The target was a polymer-forming cytoskeletal protein from Sphingomonas, or possibly one domain of it. Its binding site lay in loops rich in isoleucine and glycine, with two aspartates and a lysine supplying charge.

Target sequence: MTDQAQTLPSAGTFSGIVDGDARVRAGSSLEVKGIIGGDLIVEDGAEVRISGIVDGRVRFDDAKVDITGIVGE

Starting antibody Fv: VH: EVQLVQSGAEVKKPGSSVKVSCKASGGTFSRYDISWVRQAPGQGLEWMGVILIILDLTNYAQKFQGRVTITADESTSTAYMELSSLRSEDTAVYYCARSLGREFTLGYWGQGTLVTVSS VL: NFMLTQPHSVSESPGKTVTISCTRSSGNIGSRSVQWYQQRPGSAPTTVIYENNKRPSGVPDRFSGSIDSSSNSASLTISGLKTEDEADYYCQSLDISLLAMVFGGGTKLTVL

Computed backbone of the complex, before any changes:
């Protein structure tokens, strides 16, 4: 279940591997350069640049999302 | 259309190294994930490792740790697999394969490179 | 770290249906998708099923894939068997935490 998503750092660059879903919390300004094995959940008010790999979907409503990497869908 | 063309067959002595090339055409090379898979005569497929070119990240099967090196040269759109300290049981056909988007499915395969290790 | 186990061989007559099993040793079969590869003698493998049950363009619809959570396994089903289906078949799944591809041991399909 996505409620068990791993919360990512609120700033800087994440370069690790998450086996399942991951979450970028509101107010974050983060580059995701690592690998997300599931969905990436981006909370409203977050800003994220995805330069790595998201194997699932990137789910967001009112967030700034820039995708230069690889996303599953 | 993505194509993977591998270097030709090689005959090697025990204790030496081999470096097999895998030239990619079509698509954007830097977005590729290239795996190397080998198959000994009469045996199944054995995964050796992968390079995630966009991340400049390699990962190897535990069996090959310390003996295998996988690299990529973006300027020539070519991936390489080097296997050192060769033994007779390393005689196999070596394949490169491109992972497709979701689930890292191996959608495109090179033609294979026979490496024979004989004393 | 898990293994995928396949029968060593299966056989069936032309026109009939065969099912090749792929059992996962630990963790859930459904946690990552299962792929199936066909390898004819002297050739590189080709994909016949990806994402559990999807066929690449050019693969006949008589090839189908499924998973079964209760037996922790995947299956490749080939209906209307033809002599050209005689090949080795491998299942494969990803261990994302190790970034490792896990192959089954392979199944030789004979069409008698």
């Amino acid at each position: 279940m996505t409620d068990q998503a791993q919360t990512l750092p609120s700033a800087g660059t994440f370069s690790g591997i998450v086996d399942g879903d991951a979450r970028v919390r509101a107010g974050s300004s983060l580059e995701v350069k690592g690998i997300i094995g599931g969905d990436l959940i981006v909370e409203d008010g977050a800003e994220v640049r995805i330069s790595g790999i998201v194997d699932g979907r990137v789910r967001f409503d009112d967030a700034k999302v820039d995708i230069t990497g690889i996303v599953g869908e | 259309e993505v194509q993977l063309v591998q270097s030709g067959a090689e005959v090697k002595k025990p204790g030496s190294s081999v470096k097999v090339s895998c030239k990619a055409s079509g698509g954007t090379f830097s977005r590729y994930d290239i795996s190397w898979v080998r198959q000994a005569p009469g045996q199944g497929l054995e995964w050796m490792g992968v390079i995630l070119i966009i991340l400049d990240l390699t990962n190897y099967a535990q069996k090959f740790q310390g003996r295998v090196t996988i690299t990529a040269d973006e300027s020539t759109s070519t991936a390489y697999m080097e296997l050192s300290s060769l033994r007779s049981e390393d005689t196999a056909v070596y394949y490169c394969a491109r992972s497709l988007g979701r689930e890292f499915t191996l959608g495109y395969w090179g033609q294979g490179t026979l490496v024979t290790v004989s004393s | 770290n898990f293994m995928l186990t396949q029968p060593h061989s299966v056989s069936e007559s032309p026109g009939k249906t065969v099912t090749i099993s792929c059992t996962r040793s630990s963790g859930n079969i459904g946690s990552r998708s299962v792929q199936w590869y066909q390898q004819r003698p002297g050739s590189a493998p080709t994909t016949v099923i990806y994402e559990n049950n999807k066929r690449p363009s050019g693969v006949p619809d008589r090839f189908s894939g499924s998973i079964d959570s209760s037996s922790n396994s995947a299956s490749l089903t080939i209906s209307g068997l033809k002599t050209e289906d005689e090949a080795d078949y491998y299942c494969q799944s990803l261990d994302i935490s190790l970034l490792a591809m896990v192959f089954g041991g392979g199944t030789k399909l004979t069409v008698l």

Residues are numbered sequentially along each chain shown, not by an antibody scheme. All structures and changes in binding described here were computed, and none was measured.

## Round 1: light-chain R32Y

Light-chain R32Y, in CDR-L1, was predicted to impair binding. The arginine had formed a salt bridge with target D55 and a hydrogen bond to the backbone of target G37. The variant could not be placed reliably, but a neutral tyrosine cannot form that salt bridge, which may explain the loss. The starting Fv remained the working design.

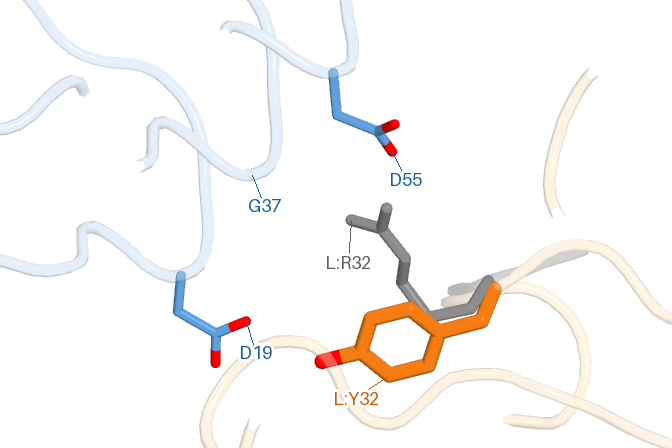
Light-chain R32Y laid onto the earlier pose, with the old side chain gray, the new one orange and target D19, G37 and D55 blue. Throughout, dashed lines are the polar contacts of just the one model drawn; a bond that most other predictions lack is treated as absent in the text.

## Round 2: heavy-chain L55P/R102S, light-chain S97R

Heavy-chain L55P/R102S with light-chain S97R gave a poorer predicted binder and was dropped. Heavy-chain L55 in CDR-H2 had rested against target K33, I35 and I53, and heavy-chain R102 in CDR-H3 against target G72. Light-chain S97 in CDR-L3 had only grazed target D19. The variant's pose was uncertain. Proline may have removed hydrophobic contact or bent the loop, but no substitution could be blamed individually.

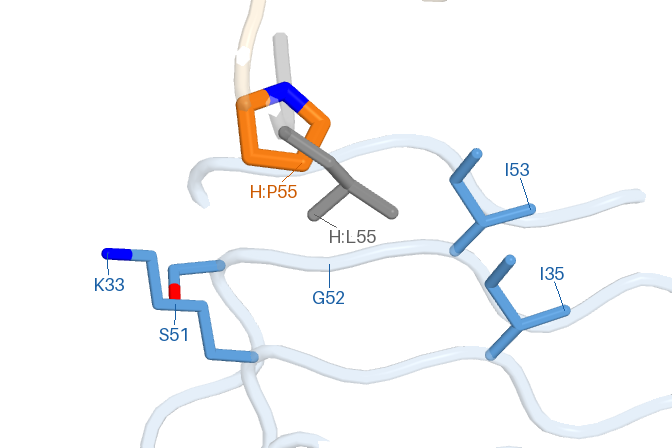
Heavy-chain L55P laid onto the earlier pose, beside target K33, I35 and I53.

## Round 3: light-chain I96L

Light-chain I96L, in CDR-L3, was predicted to improve binding and entered the working design. Isoleucine had contacted target D19, I35 and G37, whereas leucine lay against target I17 and D19. Light-chain R32 also gained a salt bridge to target D19. Leucine is just as large but branches farther from the backbone, so the benefit probably came from shape.

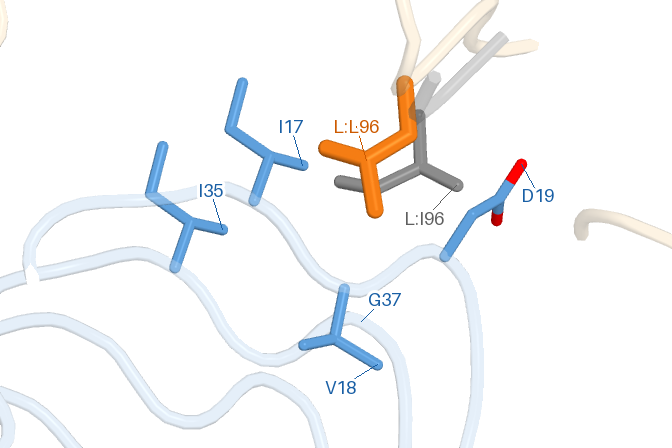
Light-chain I96L with target I17, D19, I35 and G37.

## Round 4: heavy-chain L52M/I54M/R102H

Heavy-chain L52M/I54M/R102H was a poorer predicted binder and was not kept. In CDR-H2, L52 had brushed target I35 and I53, while I54 had covered target I53, G69 and I70. Heavy-chain R102 had by now formed a hydrogen bond to the backbone of target D55. No dependable pose emerged. The flexible methionines may have fitted less snugly, or the shorter histidine may have lost that bond.

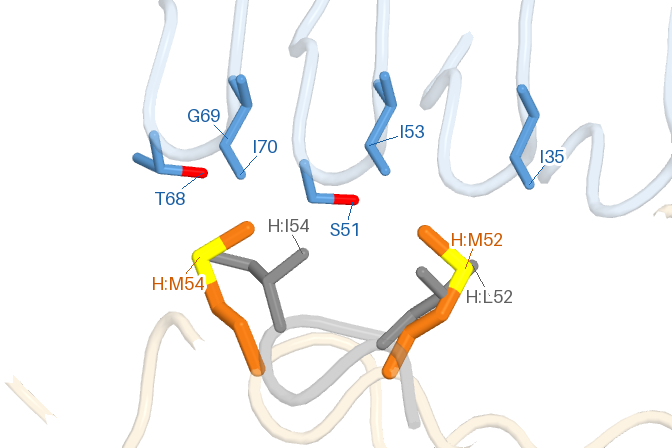
Heavy-chain L52M/I54M with target I35, I53, G69 and I70.

## Round 5: heavy-chain L52R/L55S/R102K

Heavy-chain L52R/L55S/R102K was predicted to impair binding severely and was discarded. Both leucines had faced target I35 and I53, with L55 also reaching target K33 and G52, while R102 had engaged target D55. The new contacts could not be established. Putting a charge and a small polar group against isoleucines was a plausible cause, though the lysine may have contributed.

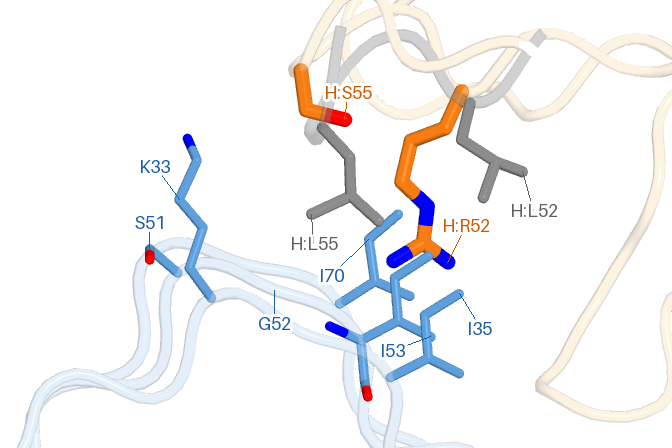
Heavy-chain L52R/L55S laid onto the earlier pose, near target K33, I35, G52 and I53.

## Round 6: heavy-chain S30N

Heavy-chain S30N, in CDR-H1, left predicted binding essentially unchanged and was not adopted. Neither small polar side chain made lasting contact with the target, consistent with a position outside the interface.

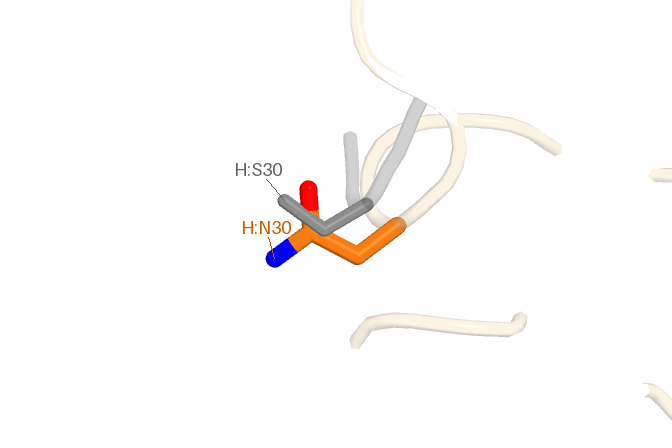
Heavy-chain S30N, with no target residue close enough to draw.

## Round 7: heavy-chain L55Q

Heavy-chain L55Q produced a much poorer predicted binder, so leucine stayed. It had nestled against target K33, I35, G52 and I53, whereas the glutamine variant had no trustworthy placement. This single substitution showed that the position mattered in itself, probably because a polar amide is a poor partner for a largely nonpolar patch.

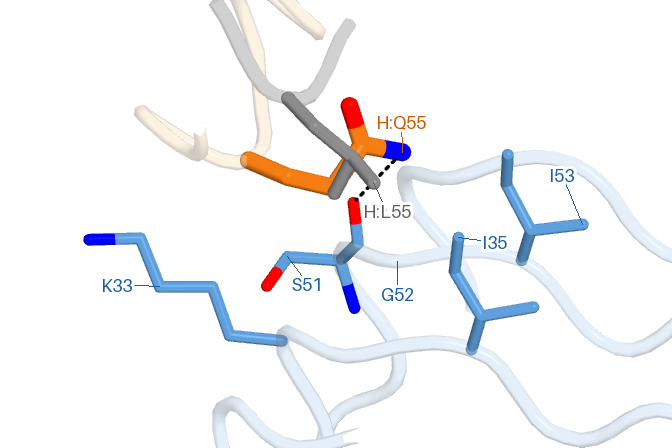
Heavy-chain L55Q with target K33, I35, G52 and I53.

## Round 8: light-chain R32Y

Light-chain R32Y, now made alongside the retained I96L, was predicted to impair binding greatly and was again rejected. In this working design the arginine bridged both target D19 and D55 and hydrogen-bonded to the backbone of target G37. The tyrosine's contacts were unresolved, but having an additional salt bridge to lose may explain why the penalty exceeded that in round 1.

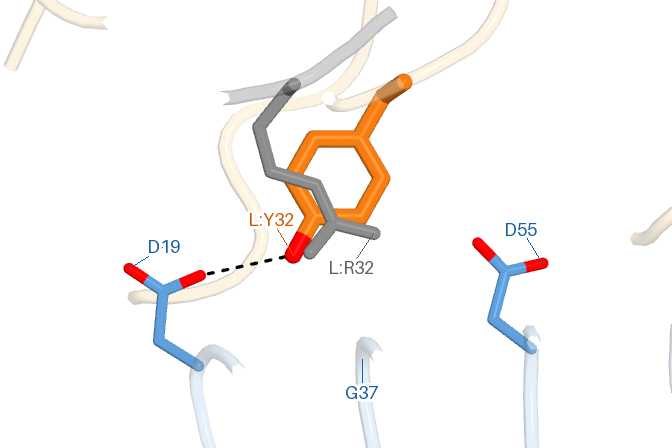
Light-chain R32Y with target D19, G37 and D55.

## Round 9: heavy-chain E103Q

Heavy-chain E103Q, in CDR-H3, gave a better predicted binder and was carried forward. The glutamate had made a backbone hydrogen bond with target D55, but had also held its negative charge close to that aspartate. Glutamine lay against target I53 instead. Light-chain L99 gained contact with target I17, while heavy-chain R31 lost its hydrogen bond to the backbone of target G69. Relief of charge repulsion probably outweighed the lost bonds.

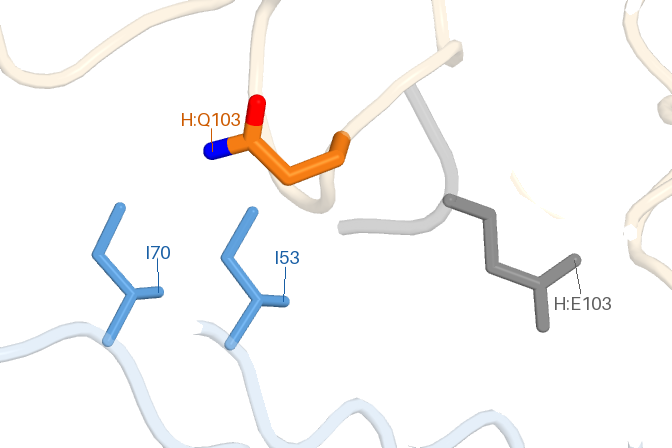
Heavy-chain E103Q, with the old binder laid onto the new pose, near target I53 and I70.

## Round 10: heavy-chain L55Y

Heavy-chain L55Y was predicted to impair binding sharply and was set aside. Leucine had still occupied the patch formed by target K33, I35, G52 and I53. The variant could not be positioned with confidence, but tyrosine's rigid ring and hydroxyl may have been too bulky or too polar for that spot.

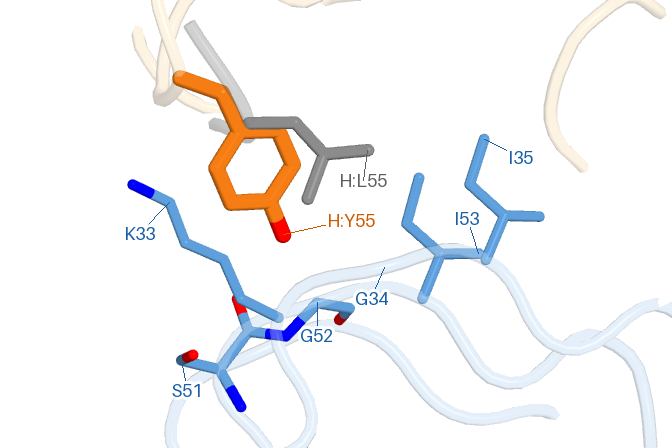
Heavy-chain L55Y laid onto the earlier pose, beside target K33, I35, G52 and I53.

## Round 11: light-chain L94I

Light-chain L94I, in CDR-L3, made a better predicted binder, which became the working design. Neither residue touched the target consistently. Elsewhere, heavy-chain F104 and light-chain L96 gained contact with target I35, heavy-chain Q103 moved from target I53 to I70, and light-chain L99 left target I17. Direct contacts did not explain the gain, which may have come from a shift in the neighboring loops.

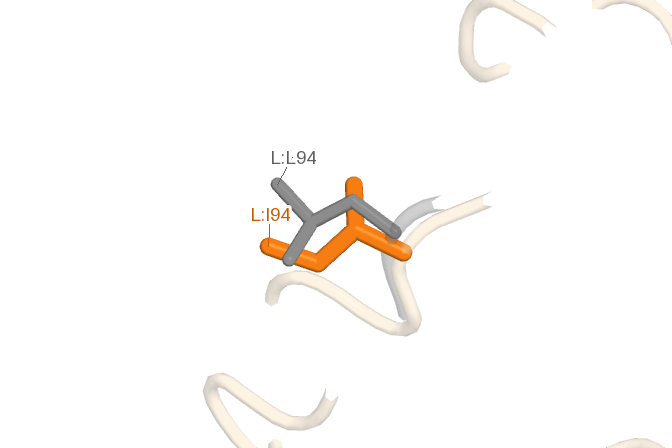
Light-chain L94I, with no target residue near enough to show.

## Round 12: heavy-chain R31Q

Heavy-chain R31Q, in CDR-H1, made little difference to predicted binding, and arginine was retained. Both residues leaned on target I70, suggesting that this contact did not need a positive charge.

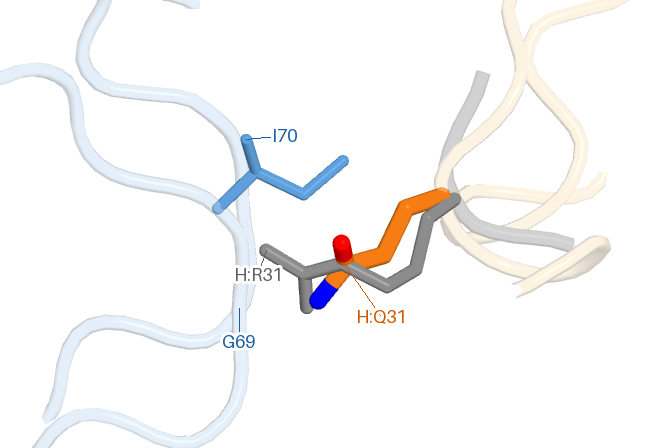
Heavy-chain R31Q with target G69 and I70.

## Round 13: heavy-chain I54G

Heavy-chain I54G was a far poorer predicted binder and was dropped. Isoleucine had covered target I53, G69 and I70, while glycine only skimmed target K33. Heavy-chain R31 and Q103 also lost target I70, and heavy-chain L55 lost target I35, although light-chain S97 gained contact with target D19. Removing the side chain probably took away a hydrophobic anchor that also steadied its neighbors.

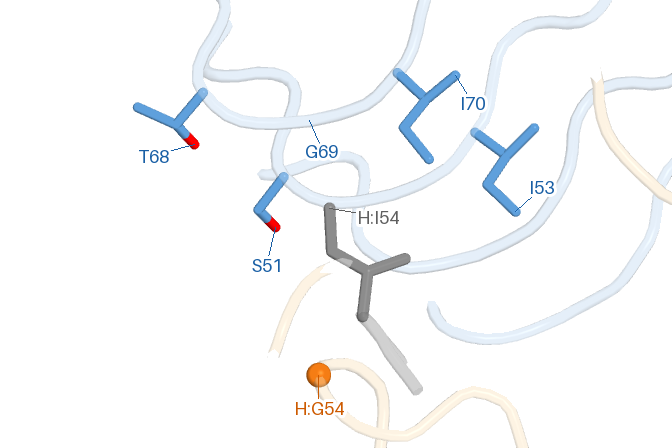
Heavy-chain I54G with target I53, G69 and I70.

## Round 14: light-chain L96Y

Light-chain L96Y was predicted to impair binding substantially, so leucine remained. It had contacted target I17, D19 and I35. Tyrosine gave up target I17 but reached target G37 and D55, hydrogen-bonding to the latter, and light-chain R32 gained a hydrogen bond to the backbone of target D19. However, heavy-chain I54 lost target I53 and G69, and heavy-chain F104 lost target I35. The larger ring seemed to add polar contacts at the expense of more valuable hydrophobic packing.

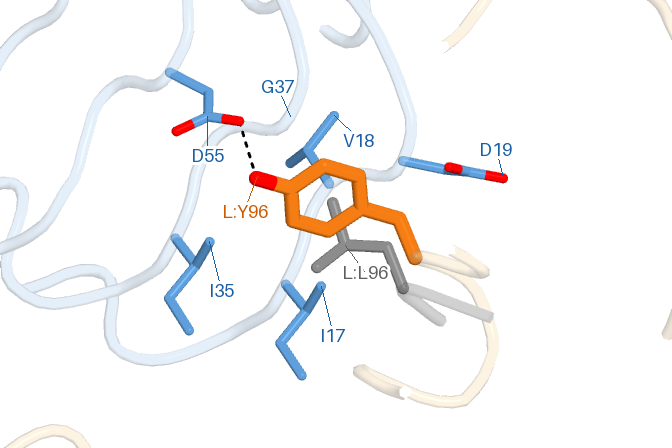
Light-chain L96Y with target I17, D19, I35, G37 and D55.

## Round 15: heavy-chain D33N, light-chain S33P/M101Y

Heavy-chain D33N with light-chain S33P/M101Y was predicted to improve binding, and all three were kept. None of the original residues, in CDR-H1, CDR-L1 and CDR-L3 respectively, had steadily contacted the target. Afterward, only heavy-chain N33 lightly touched it, at target I53. Heavy-chain L52 and Q103 gained packing against target I53, and heavy-chain R102 against target D55, while heavy-chain I54 lost target G69. Removing a charge beside a nonpolar residue may have helped, as may a proline stiffening CDR-L1, but the contributions could not be separated.

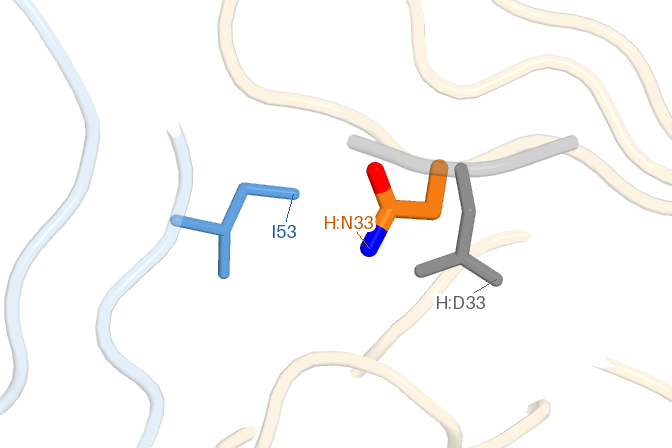
Heavy-chain D33N with target I53.

## Round 16: heavy-chain L55I

Heavy-chain L55I gave a comparable predicted binder, and the working design kept leucine. Isoleucine held on to target I35 and G52 but not K33 or I53. Unlike glutamine and tyrosine, it preserved leucine's size and aliphatic character, which apparently sufficed.

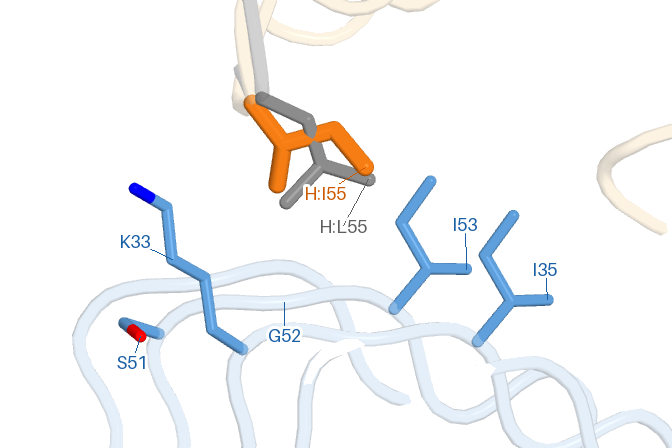
Heavy-chain L55I with target K33, I35, G52 and I53.

## The final design and what the target favored

The best design came from round 15 and was a far better predicted binder than the starting Fv. It carried heavy-chain D33N/E103Q and light-chain S33P/L94I/I96L/M101Y.

Final sequence: VH: EVQLVQSGAEVKKPGSSVKVSCKASGGTFSRYNISWVRQAPGQGLEWMGVILIILDLTNYAQKFQGRVTITADESTSTAYMELSSLRSEDTAVYYCARSLGRQFTLGYWGQGTLVTVSS VL: NFMLTQPHSVSESPGKTVTISCTRSSGNIGSRPVQWYQQRPGSAPTTVIYENNKRPSGVPDRFSGSIDSSSNSASLTISGLKTEDEADYYCQSIDLSLLAYVFGGGTKLTVL

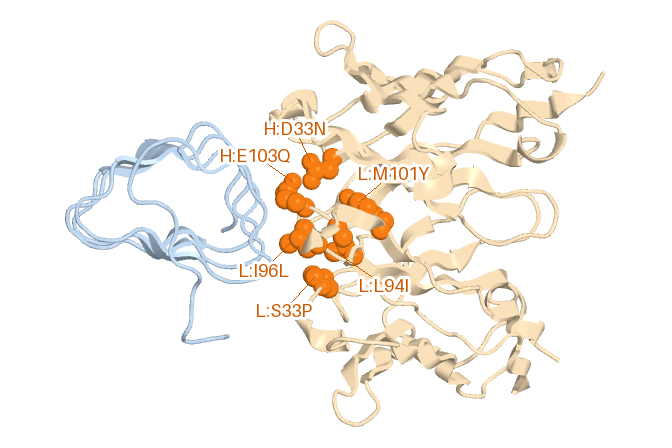
The whole final complex, with the target pale blue, the binder pale orange and side chains that differ from the start as orange spheres.

The predictions favored medium-sized aliphatic side chains over the target's isoleucines. Heavy-chain I54 covered target I53 and I70, and heavy-chain position 55 needed leucine or isoleucine, among the residues tried, against target I35 and G52. Light-chain position 96 did best with leucine against target I17, D19 and I35. Heavy-chain L52 and F104 and light-chain L99 added packing around target I35, though none was tested alone.

Near target D55, the predictions favored positive or neutral partners: arginine at light-chain 32 and glutamine rather than glutamate at heavy-chain 103. Heavy-chain R102 also formed a salt bridge there, but was only varied in combinations. The changes they disfavored were removing the heavy-chain I54 side chain, putting a polar or bulky residue at heavy-chain 55, and placing tyrosine at light-chain 32 or 96, even when it brought a new hydrogen bond.